Designing a nanobody against a Rhodococcus MarR family regulator

Our target is a winged helix-turn-helix transcriptional regulator of the MarR family, from Rhodococcus, and the sequence may cover just one domain. The site is a helix near its C-terminal end, together with the neighbouring strands and loops. The structures are computed rather than measured, and so is every effect on binding, which reflects how a structure prediction rates the interface.

Here is the target: MQLLDIHHRLGLEHRTLTRTIDSALRRHGLTHAKFEILDALVSATTAMAIVPLATKLQRHWTTTSSTVERLEAQGLVTRNKNPDNRRQSLVETTARGRAVYSAAQQSLLTLIESP

And here is the starting nanobody, our binder: QVQLVESGGGLVQAGGSLRLSCAASRSSIKFPVMGWYRQAPGKQRELVADIDSNGRTGYADSVKGRFTIARDNAKNTAYLQMNSLKPEDTAVYYCNALNEPNVAEELWGQGTQVTVSS

Backbone model:
Amino acid sequence: MQLLDIHHRLGLEHRTLTRTIDSALRRHGLTHAKFEILDALVSATTAMAIVPLATKLQRHWTTTSSTVERLEAQGLVTRNKNPDNRRQSLVETTARGRAVYSAAQQSLLTLIESP
Amino acid sequence: QVQLVESGGGLVQAGGSLRLSCAASRSSIKFPVMGWYRQAPGKQRELVADIDSNGRTGYADSVKGRFTIARDNAKNTAYLQMNSLKPEDTAVYYCNALNEPNVAEELWGQGTQVTVSS
Repeated sequence: MQLLDIHHRLGLEHRTLTRTIDSALRRHGLTHAKFEILDALVSATTAMAIVPLATKLQRHWTTTSSTVERLEAQGLVTRNKNPDNRRQSLVETTARGRAVYSAAQQSLLTLIESP
Repeated sequence: QVQLVESGGGLVQAGGSLRLSCAASRSSIKFPVMGWYRQAPGKQRELVADIDSNGRTGYADSVKGRFTIARDNAKNTAYLQMNSLKPEDTAVYYCNALNEPNVAEELWGQGTQVTVSS
């Protein structure tokens, strides 16, 4: 029964960590999904279309599109038409989006350094 | 208390230009981000342009090539030069400044009306 005890303990620790991360992100107006998109866009340093962005995050494109729409409503990203393919929208961060991302990232780093 | 004061709005014919200014009431306070939003009747407030303290800018697709944002960090002032104005640019324009990267720490101006007649 030690394996079942270990599995249960890891489950409790996972749920606790998830709540802690969510709380830290919530103070910045973010969910985990929103933070992941901002992280991917900042790391890419270029505008990205929805499908490549969803592929990078290993998520369905419809979910990614919905989250991008919510980020756009917050003013954290913009969607602009691709000049090389006008059927496609490119996503990139705003100045606010980068500032919010940096503050959220620092909050998460503080959690790691203060267990 | 720091306040943002917009100026430069008004009535202009299509194809015309306006320059909006947004000044902070205290020049000693620095904002990492300043920006302009607009809201037309019956629509949601939308980002027009923003600029960080390093001068990196962002624009909504609908205004790219026509609007230019700039800032004077010494005066804590942001400017929006609006050229080639269209009737669909008609809205109340709000200045926004982010005191910290936390949404709860942002400031909004009272808004200035821009009306573009055809």

Numbering runs sequentially along each chain, with no antibody scheme. At the outset, the target's Arg96 takes hydrogen bonds from the binder's Tyr37 and Asn96, forms a salt bridge with Glu106, and lies against Val33 and Leu98. The target's Arg98 pairs with the binder's Asp52, while the binder's Asp50 hydrogen-bonds to the backbone of target Ala95 and Arg96. The binder's Pro101 rests on target Ala99 and Ala103.

Each step alters the binder and is compared with the baseline, the best design so far.

We begin in CDR1 with Phe31→Asn, and predicted affinity is lower. Phe31 has no lasting contact with the target, yet the variant cannot be placed with confidence. The contacts don't explain this, and we keep the starting design.

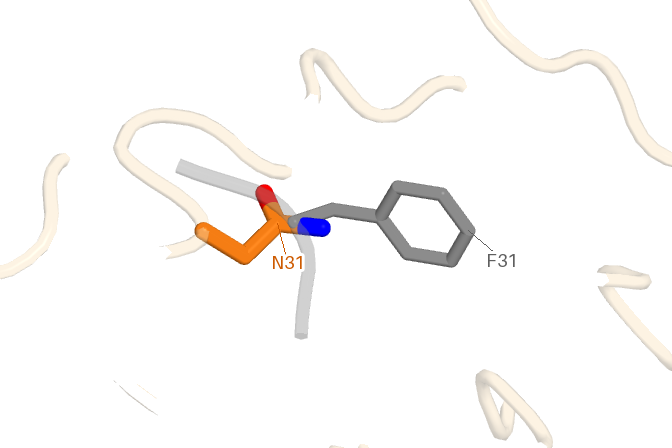
Phe31→Asn, with no target residue near enough to draw; close-ups show the old side chain in gray, the new one in orange and target residues in blue. Each close-up shows one of several predicted models, with close polar atoms joined by dashes; the text follows the consensus of the predictions, so the two can differ.

Leu98→Ile, in CDR3, is expected to reduce affinity sharply. Leucine lies against the target's Arg96, whereas isoleucine yields no reliable binding geometry. The two are equally large and both hydrophobic, but isoleucine branches closer to the backbone, so shape probably matters here. Leucine stays.

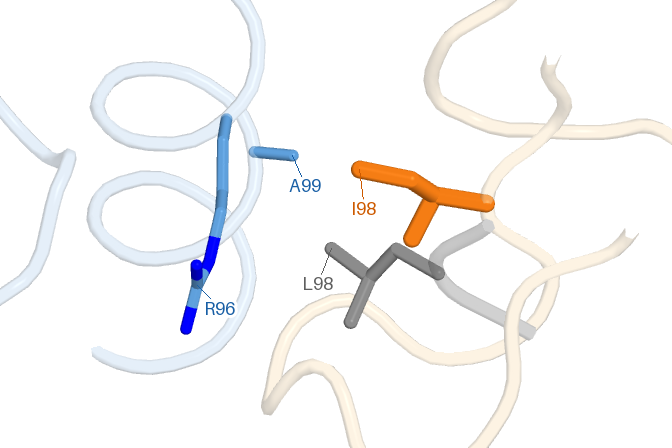
Leu98→Ile beside the target's Arg96 and Ala99.

Next comes Glu106→Asp, also in CDR3, which is expected to enhance affinity greatly. Both acids form a salt bridge with the target's Arg96, so that contact alone doesn't account for the gain. Aspartate is one methylene shorter and may hold its charge in a better spot, with less flexibility to give up. This becomes the baseline.

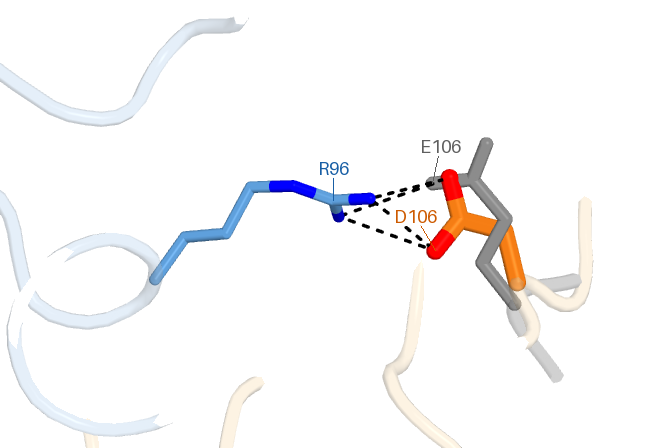
Glu106→Asp with the target's Arg96.

With Asn96→Tyr in CDR3, predicted affinity falls. The binder's asparagine hydrogen-bonds to the target's Arg96, but tyrosine only grazes it. The binder's Asp50 also loses its bond to that arginine's backbone and a contact it has by now made with target Thr94. The longer side chain seems to unsettle its neighbours, and the change is dropped.

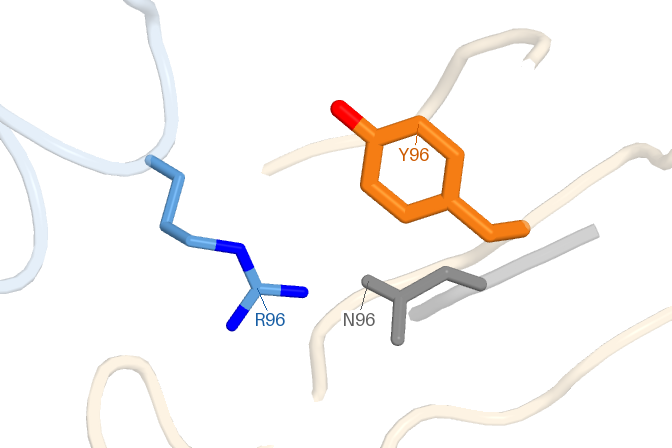
The binder's Asn96→Tyr with the target's Arg96.

Asp52→Asn, in CDR2, is predicted to be very damaging. The aspartate forms a salt bridge with the target's Arg98, and without it the complex becomes uncertain. Asparagine has nearly the same shape, which points to the missing charge. That charge may be especially useful because the binder's own Arg56 sits close to the same target arginine. We keep Asp52.

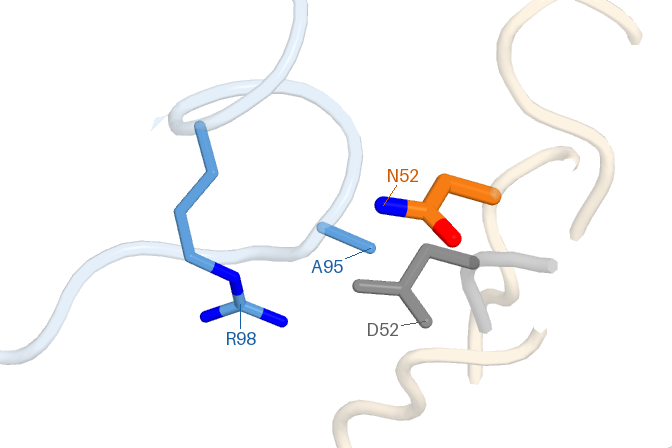
Asp52→Asn near the target's Ala95 and Arg98.

Now we combine Thr57→Asp and Tyr59→Asp in CDR2 with Asp106→Ser in CDR3, and predicted affinity is lower. Position 57 just brushes target Arg98 before and after. Tyr59 lightly touches target Thr78 and Asn80, while its replacement reaches only Thr78. Ser106 gives up the salt bridge to target Arg96 and hardly meets it. That is the likeliest cost, although this step cannot separate the three changes, and none is kept.

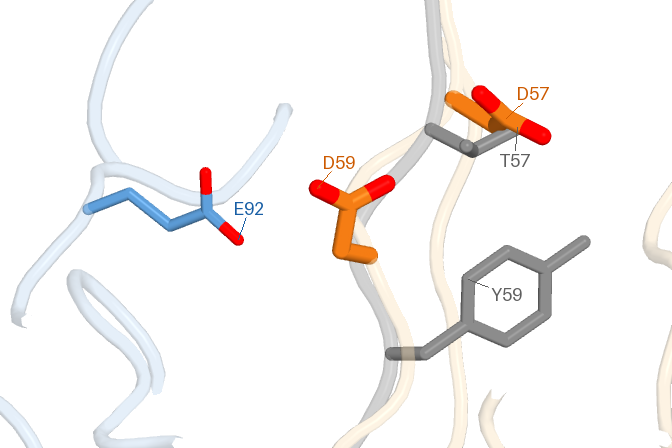
Tyr59→Asp and Thr57→Asp, with the target's Glu92.

Asp50→Phe, in CDR2, is expected to reduce affinity severely. The aspartate nestles against target Thr94 and Ala95 and hydrogen-bonds to the backbone of Ala95 and Arg96. Exposed backbone NH groups at the start of a helix are natural partners for a carboxylate. A phenyl ring cannot stand in for it, and no dependable pose emerges, so the baseline holds.

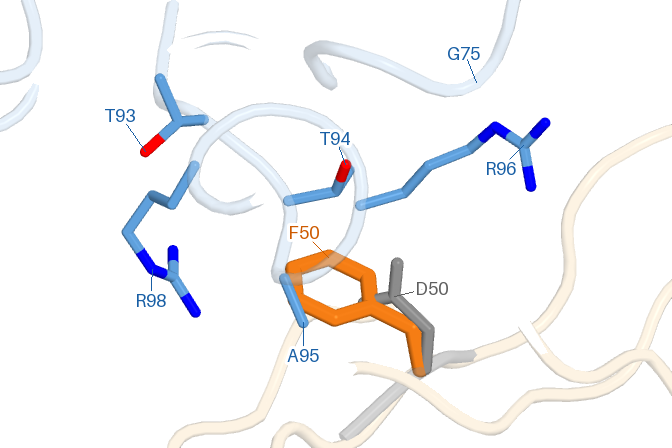
Asp50→Phe laid onto the baseline's pose, with target residues including Thr94, Ala95, Arg96 and Arg98.

For Asp106→Tyr in CDR3, predicted affinity is far lower. A compact acid paired with the target's Arg96 gives way to a large neutral ring, and the binder's placement becomes doubtful. Tyrosine can stack on arginine, but here that appears to be a poor substitute for charge pairing. Asp106 remains.

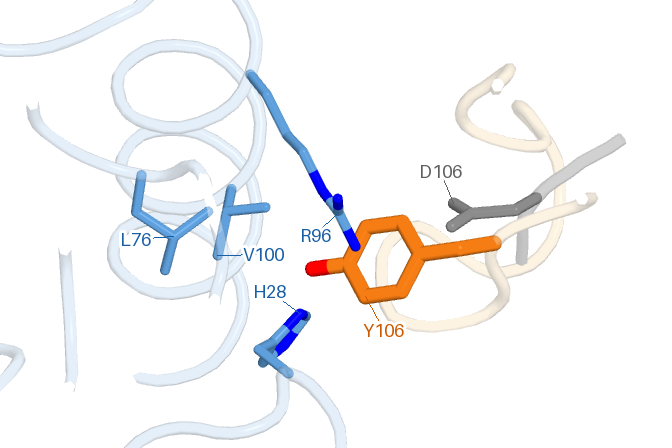
Asp106→Tyr among the target's His28, Leu76, Arg96 and Val100.

Back in CDR2, Asp50→Pro is predicted to be highly damaging, and we set it aside. No trustworthy complex is found. Proline is much smaller than phenylalanine, but its side chain likewise cannot hydrogen-bond to the backbone of target Ala95 and Arg96. It may also distort the binder's own strand.

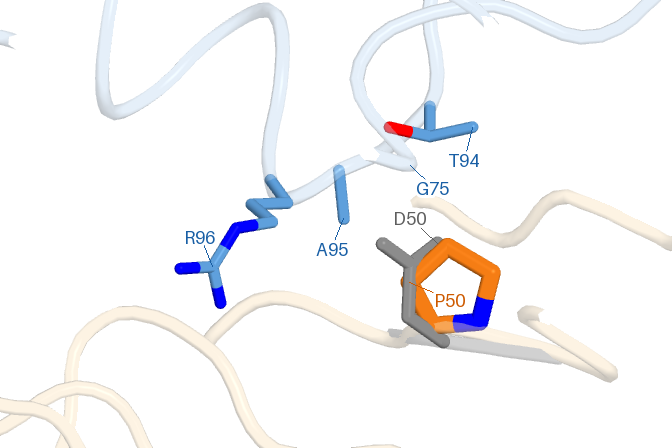
Asp50→Pro laid onto the baseline's pose, with the target's Gly75, Thr94, Ala95 and Arg96.

Asp50→Leu is expected to bring a large drop in affinity as well, and is discarded. Leucine branches much as aspartate does and could in principle rest on target Thr94 and Ala95, yet the pose is again unresolved. What all three replacements lack is the carboxylate, so its backbone hydrogen bonds probably matter more than filling the space.

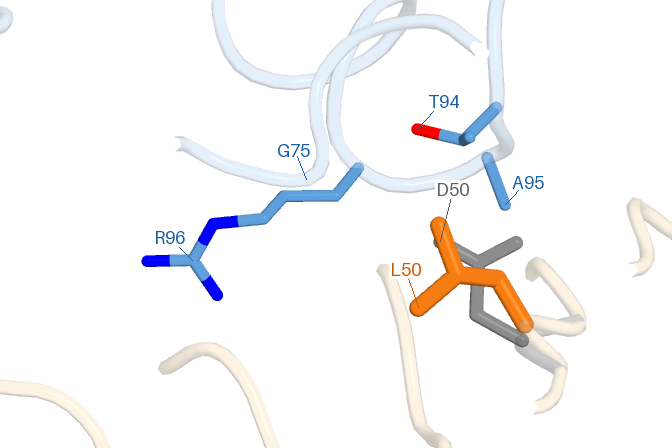
Asp50→Leu laid onto the baseline's pose, near the target's Gly75, Thr94, Ala95 and Arg96.

With the binder's Asn96→Gln, in CDR3, predicted affinity is much lower. Glutamine retains the amide, but the hydrogen bond to target Arg96 dwindles to a faint touch. The binder's Val33 loses that arginine too, and Asp50 loses both its bond to the arginine's backbone and its contact with target Thr94. As with tyrosine, extra length seems to disturb a close fit, so asparagine stays.

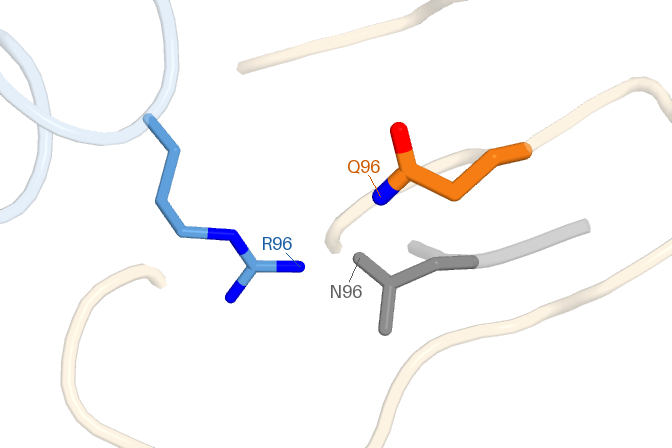
The binder's Asn96→Gln next to the target's Arg96.

Gly58→Ser, in CDR2, is predicted to be advantageous. Glycine makes no consistent contact, whereas serine settles against the target's Thr94. A small polar side chain plausibly fills a gap beside this loop residue without crowding it. We carry Ser58 into the new baseline.

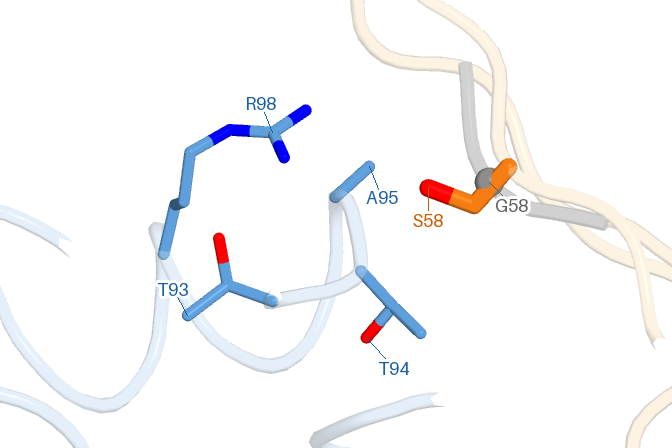
Gly58→Ser with the target's Thr93, Thr94, Ala95 and Arg98.

The following step joins Phe31→Asn and Pro32→Tyr in CDR1 with Pro101→Arg in CDR3, and predicted affinity is higher. None of these positions holds a steady target contact in the baseline or the variant; Pro101 has already lost those it began with. Elsewhere, the binder's Tyr37 regains its hydrogen bond to target Arg96, and its Val103 comes to rest on target Ala99 and Ala103, while Val33 lets go of Arg96.

Replacing two prolines may let the loops settle differently, but no single change can take the credit. Notice that Phe31→Asn was unfavorable alone in the starting design, so context appears to matter. All three changes enter the baseline.

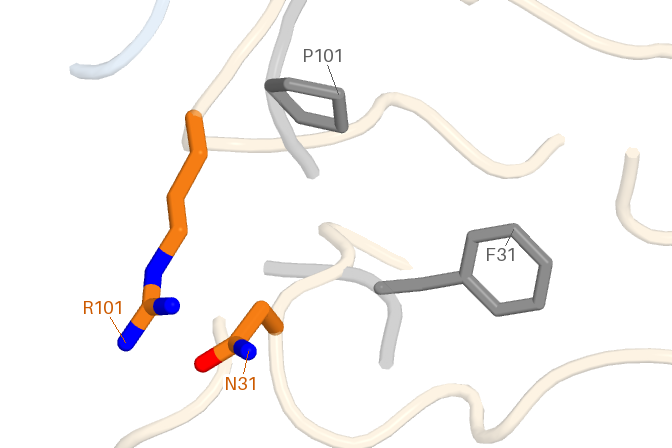
Pro101→Arg and Phe31→Asn, with the old binder laid onto the new pose and no target residue near enough to draw.

Lys30→Ser, in CDR1, is predicted to be tolerated, leaving affinity about the same. Neither side chain engages the target in a sustained way, which fits a position outside the interface. With nothing gained, we retain lysine.

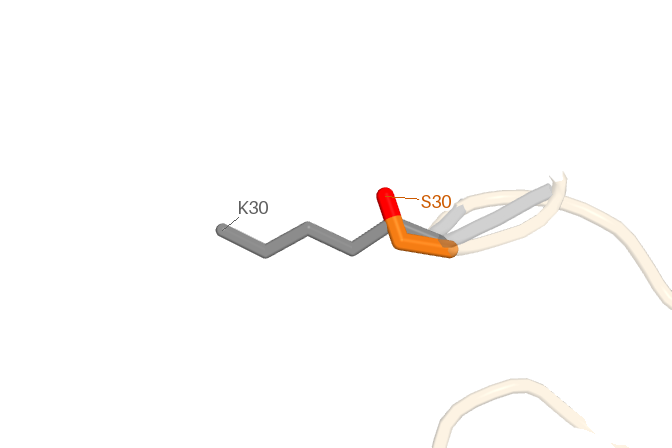
Lys30→Ser, with no target residue close enough to show.

Together, Asp50→Leu and Tyr59→Ser in CDR2 and Asp106→Tyr in CDR3 are expected to reduce affinity drastically. They remove the backbone bonds to target Ala95 and Arg96, a tyrosine that skims Thr78 and Asn80, and the salt bridge to Arg96, and no convincing pose remains. The changes at 50 and 106 were each very costly alone, so we learn little about Ser59. The baseline stands.

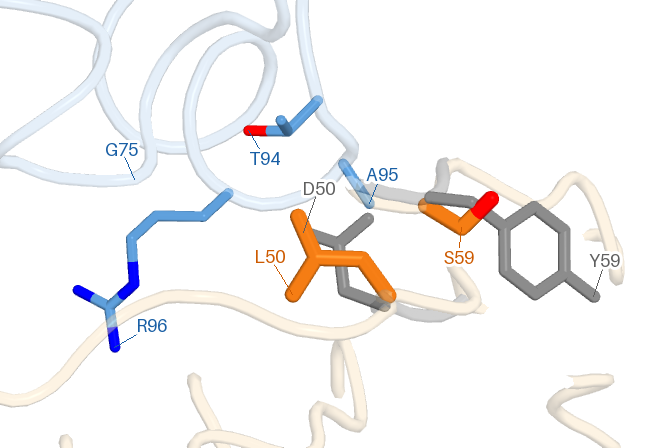
Asp50→Leu and Tyr59→Ser laid onto the baseline's pose, with the target's Gly75, Thr94, Ala95 and Arg96.

Val33→Gln in CDR1, Ile51→Asp in CDR2 and Asn96→Tyr in CDR3 give a far lower predicted affinity. In the baseline, Val33 sits against target Ala95, Ile51 only just reaches it, and Asn96 hydrogen-bonds to target Arg96. The variant has no clear placement. Tyr96 was already unfavorable alone, and making two hydrophobic residues polar may add to the cost, but their shares are unknown. We keep none of them.

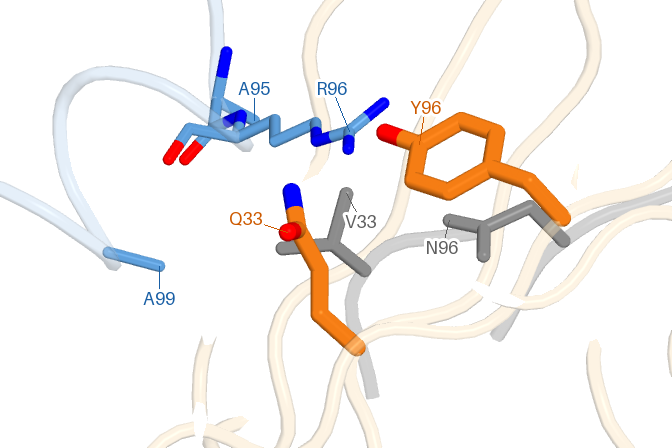
Val33→Gln and Asn96→Tyr near the target's Ala95, Arg96 and Ala99.

Leu98→Asp, in CDR3, is predicted to be severely damaging, and leucine is retained. An acid beside the target's Arg96 might sound attractive, but leucine's contact with that residue gives way to an uncertain pose. Taken with the isoleucine result, this suggests that the position needs a nonpolar surface of leucine's particular shape.

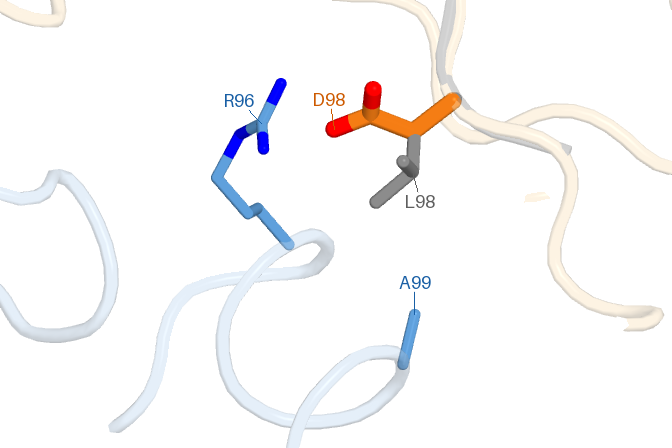
Leu98→Asp laid onto the baseline's pose, with the target's Arg96 and Ala99.

The best design overall therefore carries Phe31→Asn, Pro32→Tyr, Gly58→Ser, Pro101→Arg and Glu106→Asp. Its predicted affinity is far higher than at the start, and its interface is modelled with confidence.

Here is its sequence: QVQLVESGGGLVQAGGSLRLSCAASRSSIKNYVMGWYRQAPGKQRELVADIDSNGRTSYADSVKGRFTIARDNAKNTAYLQMNSLKPEDTAVYYCNALNERNVAEDLWGQGTQVTVSS

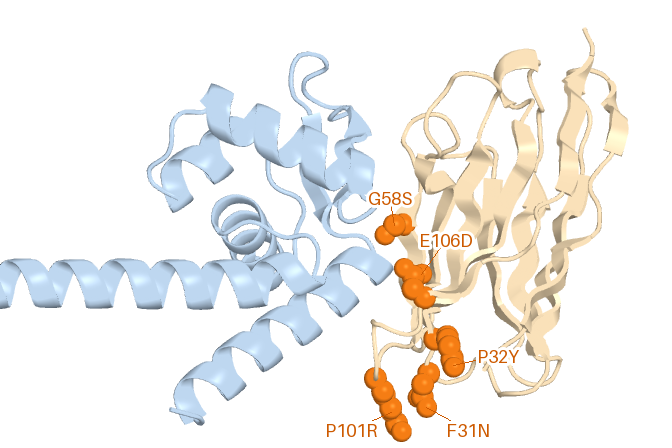
The whole final complex, with the target in pale blue, the binder in pale orange and the side chains that differ from the start as orange spheres.

So what does this target want from a binder? The predictions favor surrounding its Arg96 with closely fitted partners: a short acid at binder position 106, a short amide at 96, leucine at 98 and a hydrogen bond from Tyr37. They also favor aspartate at 50 for the backbone of target Ala95 and Arg96, and aspartate at 52 for the charge on target Arg98.

Around that core, serine suits binder position 58, where in the final model it touches target Thr94 and hydrogen-bonds to the backbone of Thr93. The binder's Val33, Leu47 and Val103 cover target Ala95, Thr94 and the Ala99 and Ala103 pair, respectively, while its Asp61 makes a backbone hydrogen bond with target Asn80. These last four were never tested individually.

The predictions argue against neutralizing the binder's acids at 50, 52 and 106, lengthening its side chain at 96, or trading its Leu98 for isoleucine or aspartate. At these positions, even a conservative swap can carry a large predicted cost.